# Changing a nanobody's interface with a FeoA-like domain

A leucine at the end of a helix, flanked by an alanine and a glycine, is the landmark of this site. The target is a bacterial ferrous iron transporter FeoA-like domain-containing protein, and the binder is a nanobody (VHH). All structures and binding outcomes here came from computation, with no experimental measurement behind them.

Target sequence: MASLSQLQVGQSARVDAIAGDTTLGQRLMALGLLPGTQLSVIRVAPLGDPITIETHGGQLSLRRADAQHVTVTVDPAQ

Starting nanobody: QVQLVESGGGLVQAGGSLRLSCAASGAISGFYAMTWFRQAPGKEREFVAAVFIRTDATTYLPSVKGRFTISRDNAKNTVYLQMSSLKPEDTAVYYCGGVDASGGVTVDSKWYWGQGTQVTVSS

Numbering runs sequentially along each chain, without an antibody scheme. The landmark is target Leu31, which met all three of the starting nanobody's binding loops (CDRs). CDR2 also reached the loop around target His56, while CDR3 paired with the strand at target Ser61. Every change was made in the binder and compared with the running best, initially the starting design.

## Ala33→Ile, Phe52→Leu, Ala57→Ile and Val105→Thr

Ala33 in CDR1 grazed target Ala30. In CDR2, Phe52 covered target Leu31, Gly32 and Gly57, and Ala57 met target His56. Val105 in CDR3 lay against target Leu60 and shared a backbone hydrogen bond with target Ser61.

The variant was much less likely to bind, by the model. It gave no reliable pose, so contacts could not explain the loss or single out a change.

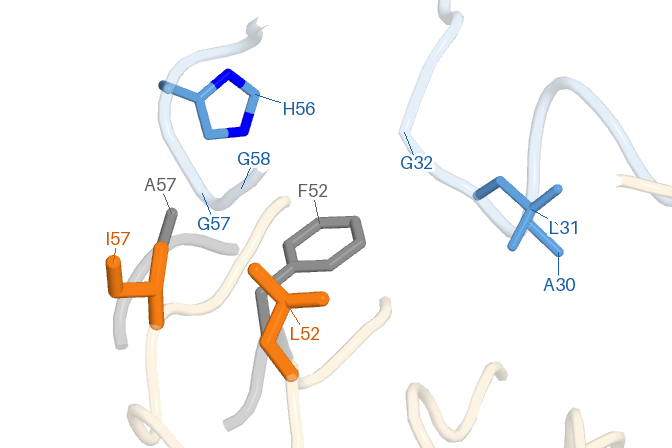
Phe52→Leu and Ala57→Ile near target Leu31, Gly32 and His56, with old side chains gray, new ones orange and target residues blue. Throughout, dashed lines are the polar contacts of just the one model drawn; only those that persist from model to model count as bonds in the text.

## Thr59→Ser

Thr59 in CDR2 made only glancing contact with target Leu34 and His56. With serine, predicted binding was improved, and the change was kept. Ser59 formed a hydrogen bond to target His56, perhaps because losing the methyl group let the hydroxyl turn toward the ring.

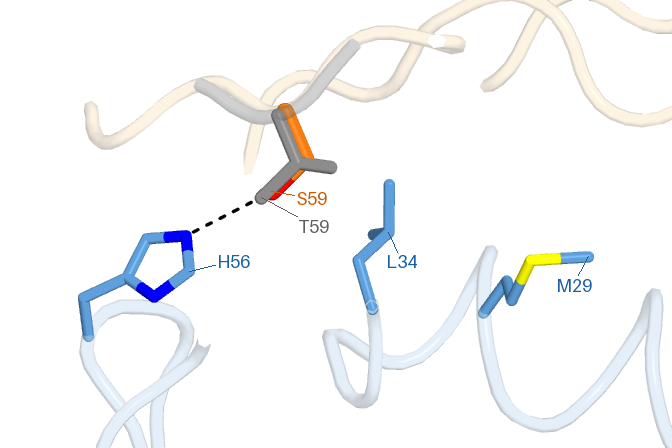
Thr59→Ser beside target Met29, Leu34 and His56.

## Val107→Met

Val107 in CDR3 rested against target Leu24 and Leu28, with a backbone hydrogen bond to target Arg27. The methionine variant was predicted to bind much more weakly and was dropped.

Met107 kept the hydrogen bond and contacted target Arg27, Leu28, Leu62 and Asp66. Elsewhere, binder Tyr32 and Phe52 lost target Gly57, and binder Ala57 lost target His56. In this background, fitting the longer side chain may have shifted the other loops.

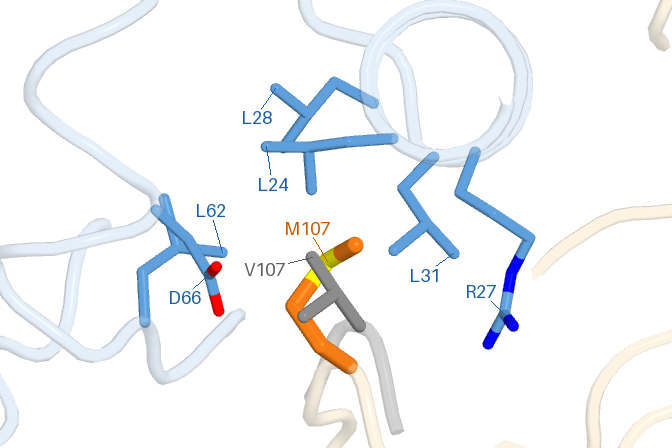
Val107→Met among target Leu24, Arg27, Leu28, Leu62 and Asp66.

## Ala33→Ser, Phe52→Trp, Thr106→Ser and Trp111→Phe

Binder Ala33 scarcely reached target Ala30, while Phe52 spanned target Ala30 to Gly32, His56 and Gly57. In CDR3, Thr106 touched target Ser61, and Trp111 covered target Arg27, Ala30 and Leu31. Together the changes were predicted to stabilize the complex, and all four joined Ser59 in the running best.

Ser33 gained a hydrogen bond to the backbone of target Ala30. Trp52 and Phe111 covered much the same ground as their predecessors, and Ser106 made lighter contact. Binder Thr35 and Val99 settled against target Ala30, while framework Phe37 traded it for target Met29. Binder Phe47 also left that alanine and lost its backbone hydrogen bond to target Gln26. The new hydrogen bond and resized rings may have seated the helix better, though no single change can take the credit.

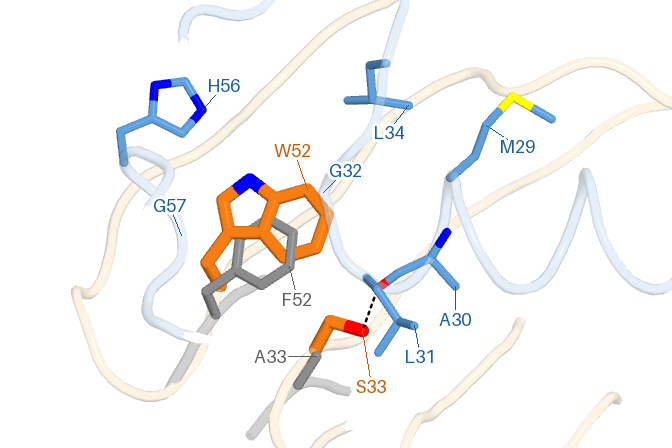
Phe52→Trp and Ala33→Ser near target Ala30, Leu31, Gly32 and Gly57.

## Thr55→His, Val99→Leu, Val105→Gln and Val107→His

Thr55 in CDR2 lay against target His56 and Gly57 and hydrogen-bonded to the histidine's backbone. In CDR3, Val99 touched target Ala30, Val105 held target Leu60 and Ser61, and Val107 held target Leu24, Arg27 and Leu28. Predicted affinity was far lower, and the set was discarded.

Leu99 reached target Ala30 and Leu31, but His55 and Gln105 lost their predecessors' hydrogen bonds, and His107 moved to target Arg63. The backbone pairing with target Ser61 passed to binder Gly104, suggesting that the larger side chains had pushed CDR3 out of register.

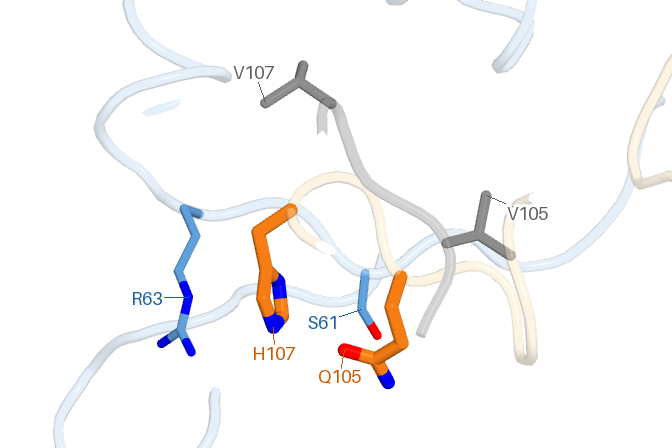
Val107→His and Val105→Gln near target Ser61 and Arg63, with the old binder overlaid on the new pose.

## Asp108→Lys

Asp108 in CDR3 formed a salt bridge with target Arg63. Reversing the charge left predicted binding essentially unchanged, and aspartate stayed. Lys108 put a positive charge near the arginine at no evident cost, so the bridge probably contributed little, as is common where water screens charges.

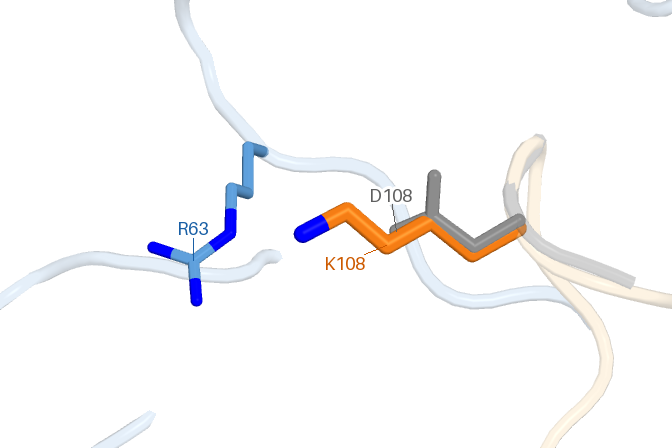
Asp108→Lys beside target Arg63.

## Tyr32→Lys, Thr55→Ser, Thr58→Arg and Asp108→Ser

Tyr32 in CDR1 hydrogen-bonded to the backbone of target Leu31 and lay across that residue and target Gly57 and Gly58. Binder Thr55 held the target His56 loop, Thr58 in CDR2 skimmed it, and Asp108 paired with target Arg63. This combination was predicted to destabilize the complex severely and was not kept.

Lys32 still touched target Leu31 but bonded to the backbone of target Gln59 instead. Ser55 hardly reached the loop, and Arg58 and Ser108 had no lasting partners. Binder Ala57 also lost target His56, so a looser hold on that loop is a plausible cause.

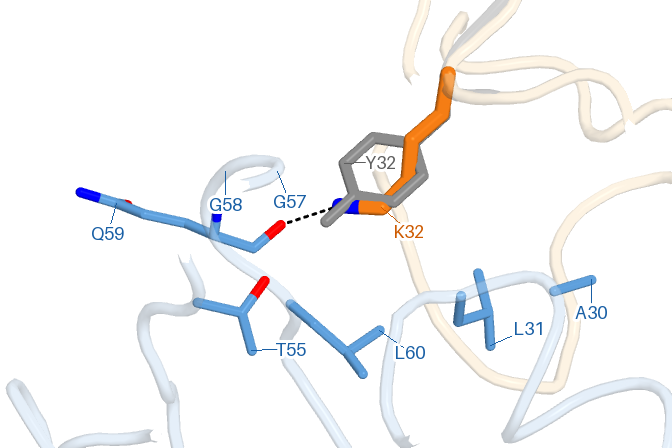
Tyr32→Lys near target Leu31, Gly57, Gly58 and Gln59.

## Trp52→Phe, Asp56→Ser, Ser106→Thr and Phe111→Trp

Binder Trp52 and Phe111 both covered target Ala30 and Leu31, Ser106 brushed target Leu31 and Ser61, and Asp56 in CDR2 had no consistent contact. The variant, which restored three starting residues, was predicted to bind more weakly, so the running best stood.

Phe52 kept the same partners, Ser56 found none, and Thr106 pressed on target Ser61. Trp111 retained only target Ala30, which binder Val99 lost. Since Ser33 was still present, the earlier gain probably involved more than its hydrogen bond, although Ser56 clouds the comparison.

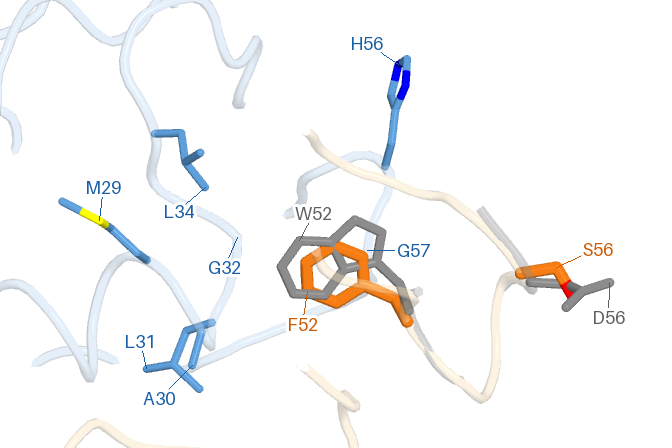
Trp52→Phe and Asp56→Ser with target Ala30, Leu31, Gly32 and Gly57.

## Phe111→Val

Binder Phe111 lay along target Arg27, Ala30 and Leu31. Valine sharply reduced predicted binding and was rejected. Val111 only grazed target Arg27, and binder Val107 left target Leu24 and Leu28 for Leu31. The ring likely both covered the helix and braced CDR3, which valine was too short to do.

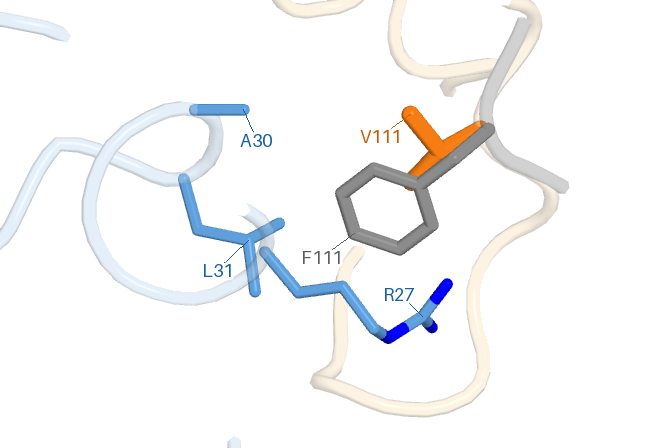
Phe111→Val beside target Arg27, Ala30 and Leu31.

## Ser59→Asn, Val105→Gln, Ser106→His and Asp108→Gln

Binder Ser59 hydrogen-bonded to target His56, Val105 held target Leu60 and Ser61, Ser106 sat loosely nearby, and Asp108 paired with target Arg63. By the model, this variant was far less likely to bind, and it was set aside.

Asn59 touched target Leu34 but lost the hydrogen bond. Gln105 kept the backbone pairing without contacting target Leu60, and His106 and Gln108 made only faint contacts. Both variants carrying Gln105 lost that leucine, which suggests a preference for a compact nonpolar residue, though neither isolated the change.

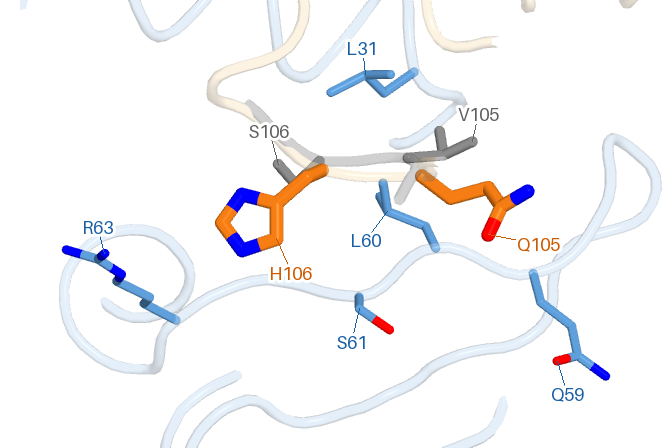
Val105→Gln and Ser106→His near target Gln59, Leu60 and Ser61.

## Ala57→His

Ala57 in CDR2 rested against target His56. Predicted affinity was about the same with histidine, so alanine remained. His57 touched the same residue and its ring found no new partner, suggesting there was room here but little to gain.

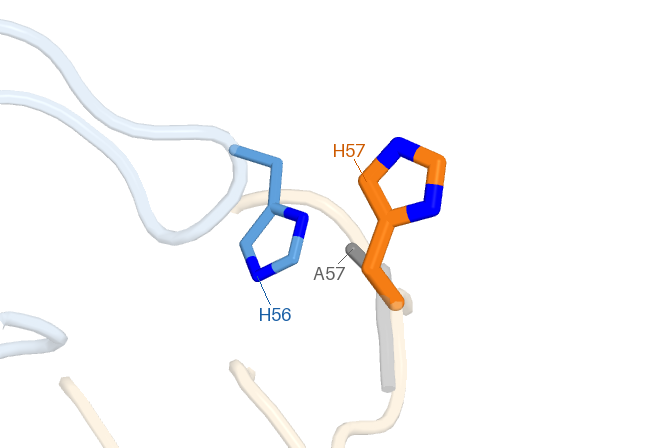
Ala57→His beside target His56.

## Val107→Met

Binder Val107 still contacted target Leu24 and Leu28 and made its backbone hydrogen bond to target Arg27. The methionine variant was predicted to bind more tightly this time and became the running best.

Met107 lay against target Arg27, Leu28, Leu31 and Asp66 without the hydrogen bond, and binder Ser106 closed onto target Ser61. The contacts with the target His56 loop survived. The two methionine variants differed only by Ser33, Trp52, Ser106 and Phe111, so that group apparently let the long, flexible side chain fit without disturbing the other loops.

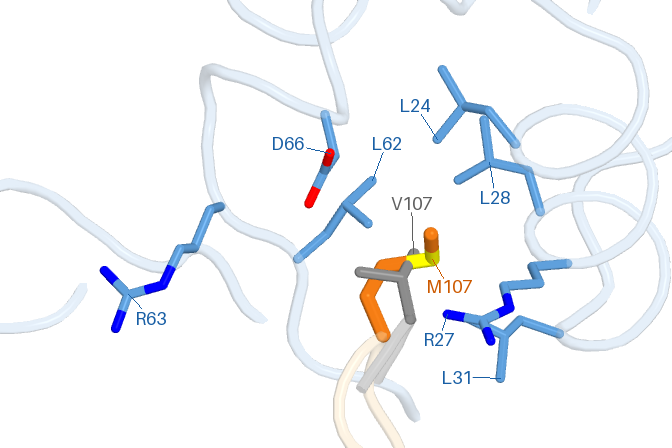
Val107→Met among target Arg27, Leu28, Leu31 and Asp66.

## Arg54→Gly

Arg54 in CDR2 only skimmed target Gly57 and Gln59. Predicted binding was about unchanged without its side chain, and arginine was retained. Gly54 made no persistent contact, consistent with a position at the edge of the interface.

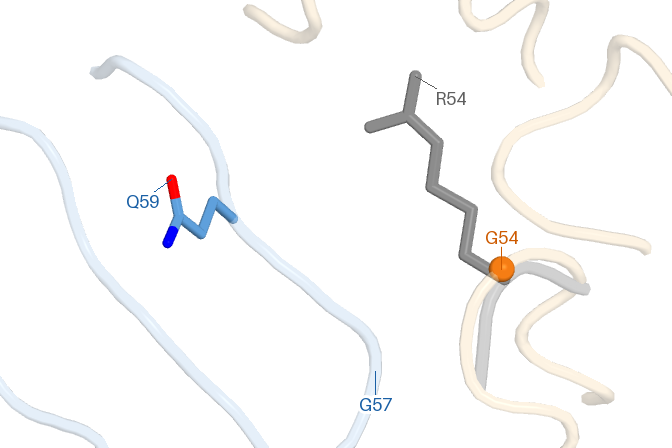
Arg54→Gly near target Gly57 and Gln59.

## Trp52→Val

Binder Trp52 now spread over target Ala30, Leu31, Gly32, Leu34 and Gly57. With valine, predicted affinity was much lower, so tryptophan stayed.

Val52 touched only target His56. Binder Tyr32 lost target Gly57 and Gly58, and binder Ser59 lost its hydrogen bond. Glycines leave backbone exposed, and a broad ring can probably cover that surface in a way a short, branched side chain cannot.

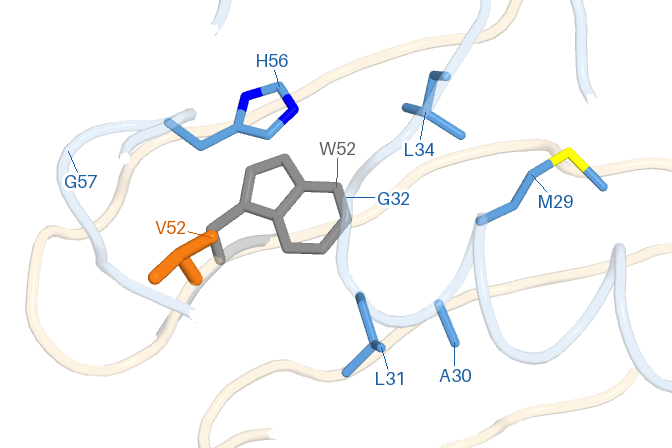
Trp52→Val with target Ala30, Leu31, Gly32, Leu34 and His56.

## Ser106→Arg

Ser106 in CDR3 sat against target Ser61. Arginine was predicted to destabilize the complex greatly and was not adopted. Arg106 only brushed target Leu31 and Ser61, while binder Met107 gained a backbone hydrogen bond to target Arg27. These shifts do not explain so large a loss, though bulk or added positive charge may have contributed.

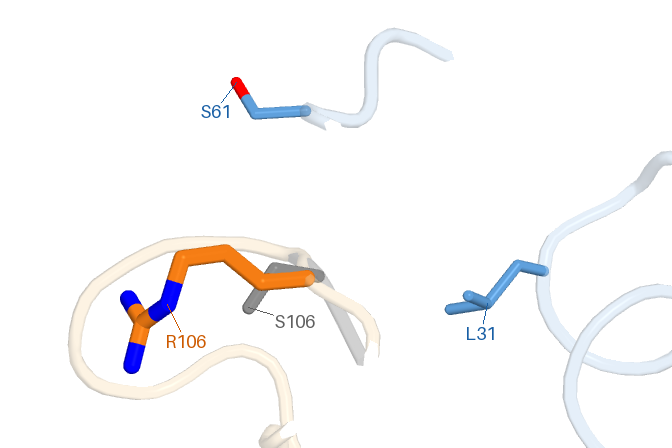
Ser106→Arg near target Leu31 and Ser61.

## Phe111→Tyr

Binder Phe111 contacted target Arg27 and Leu31. Adding a hydroxyl reduced predicted binding, and phenylalanine was kept. Tyr111 held both partners and added target Ala30, so the contacts alone do not account for the result. The hydroxyl may have been partly buried without a hydrogen-bond partner.

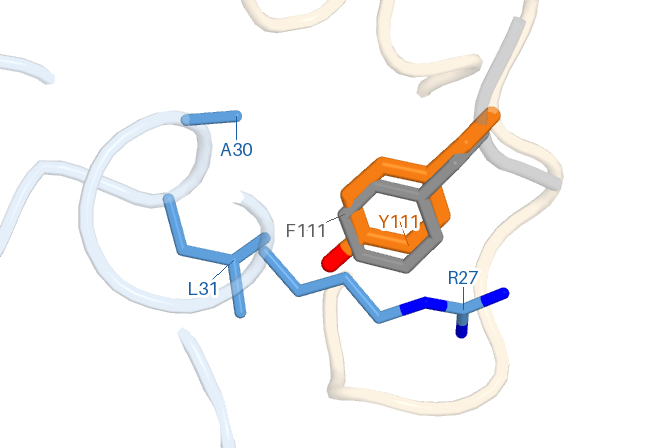
Phe111→Tyr beside target Arg27, Ala30 and Leu31.

## The final design and what this target wants

The best design overall carried Ala33→Ser, Phe52→Trp, Thr59→Ser, Thr106→Ser, Val107→Met and Trp111→Phe. It was predicted to bind far more tightly than the start, with a confidently modelled interface.

Final nanobody: QVQLVESGGGLVQAGGSLRLSCAASGAISGFYSMTWFRQAPGKEREFVAAVWIRTDATSYLPSVKGRFTISRDNAKNTVYLQMSSLKPEDTAVYYCGGVDASGGVSMDSKFYWGQGTQVTVSS

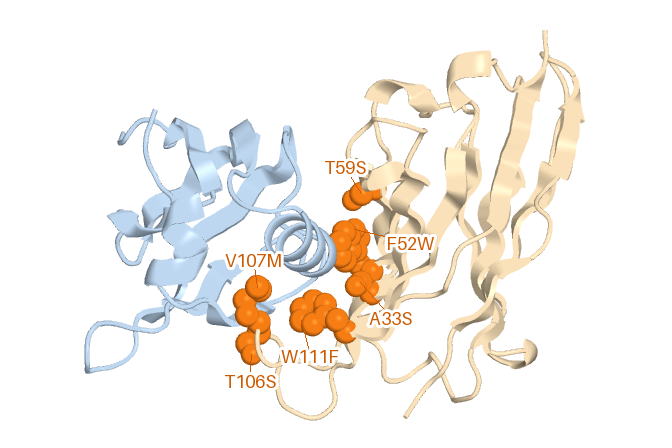
The whole final complex, with the target pale blue, the binder pale orange and side chains that differ from the start as orange spheres.

The predictions favor aromatic cover around target Leu31, with tryptophan at binder position 52 and phenylalanine at 111. Binder Tyr32 probably belongs with them, although it was never changed alone. They also favor small hydroxyl-bearing residues nearby: Ser59 for target His56 and, on evidence from grouped changes, Ser33 and Thr55 for the target backbone.

In CDR3, the favored arrangement has Val105 against the target strand, a small residue at 106 and a nonpolar one at 107. Methionine helped there only after other positions had changed, so a rejected change can deserve another test in a new background.

The predictions argue against valine at binder position 52 or 111, tyrosine at 111, arginine at 106, and several large polar residues introduced together along CDR3. The single changes at binder positions 54, 57 and 108 made little predicted difference, even when a salt bridge was lost.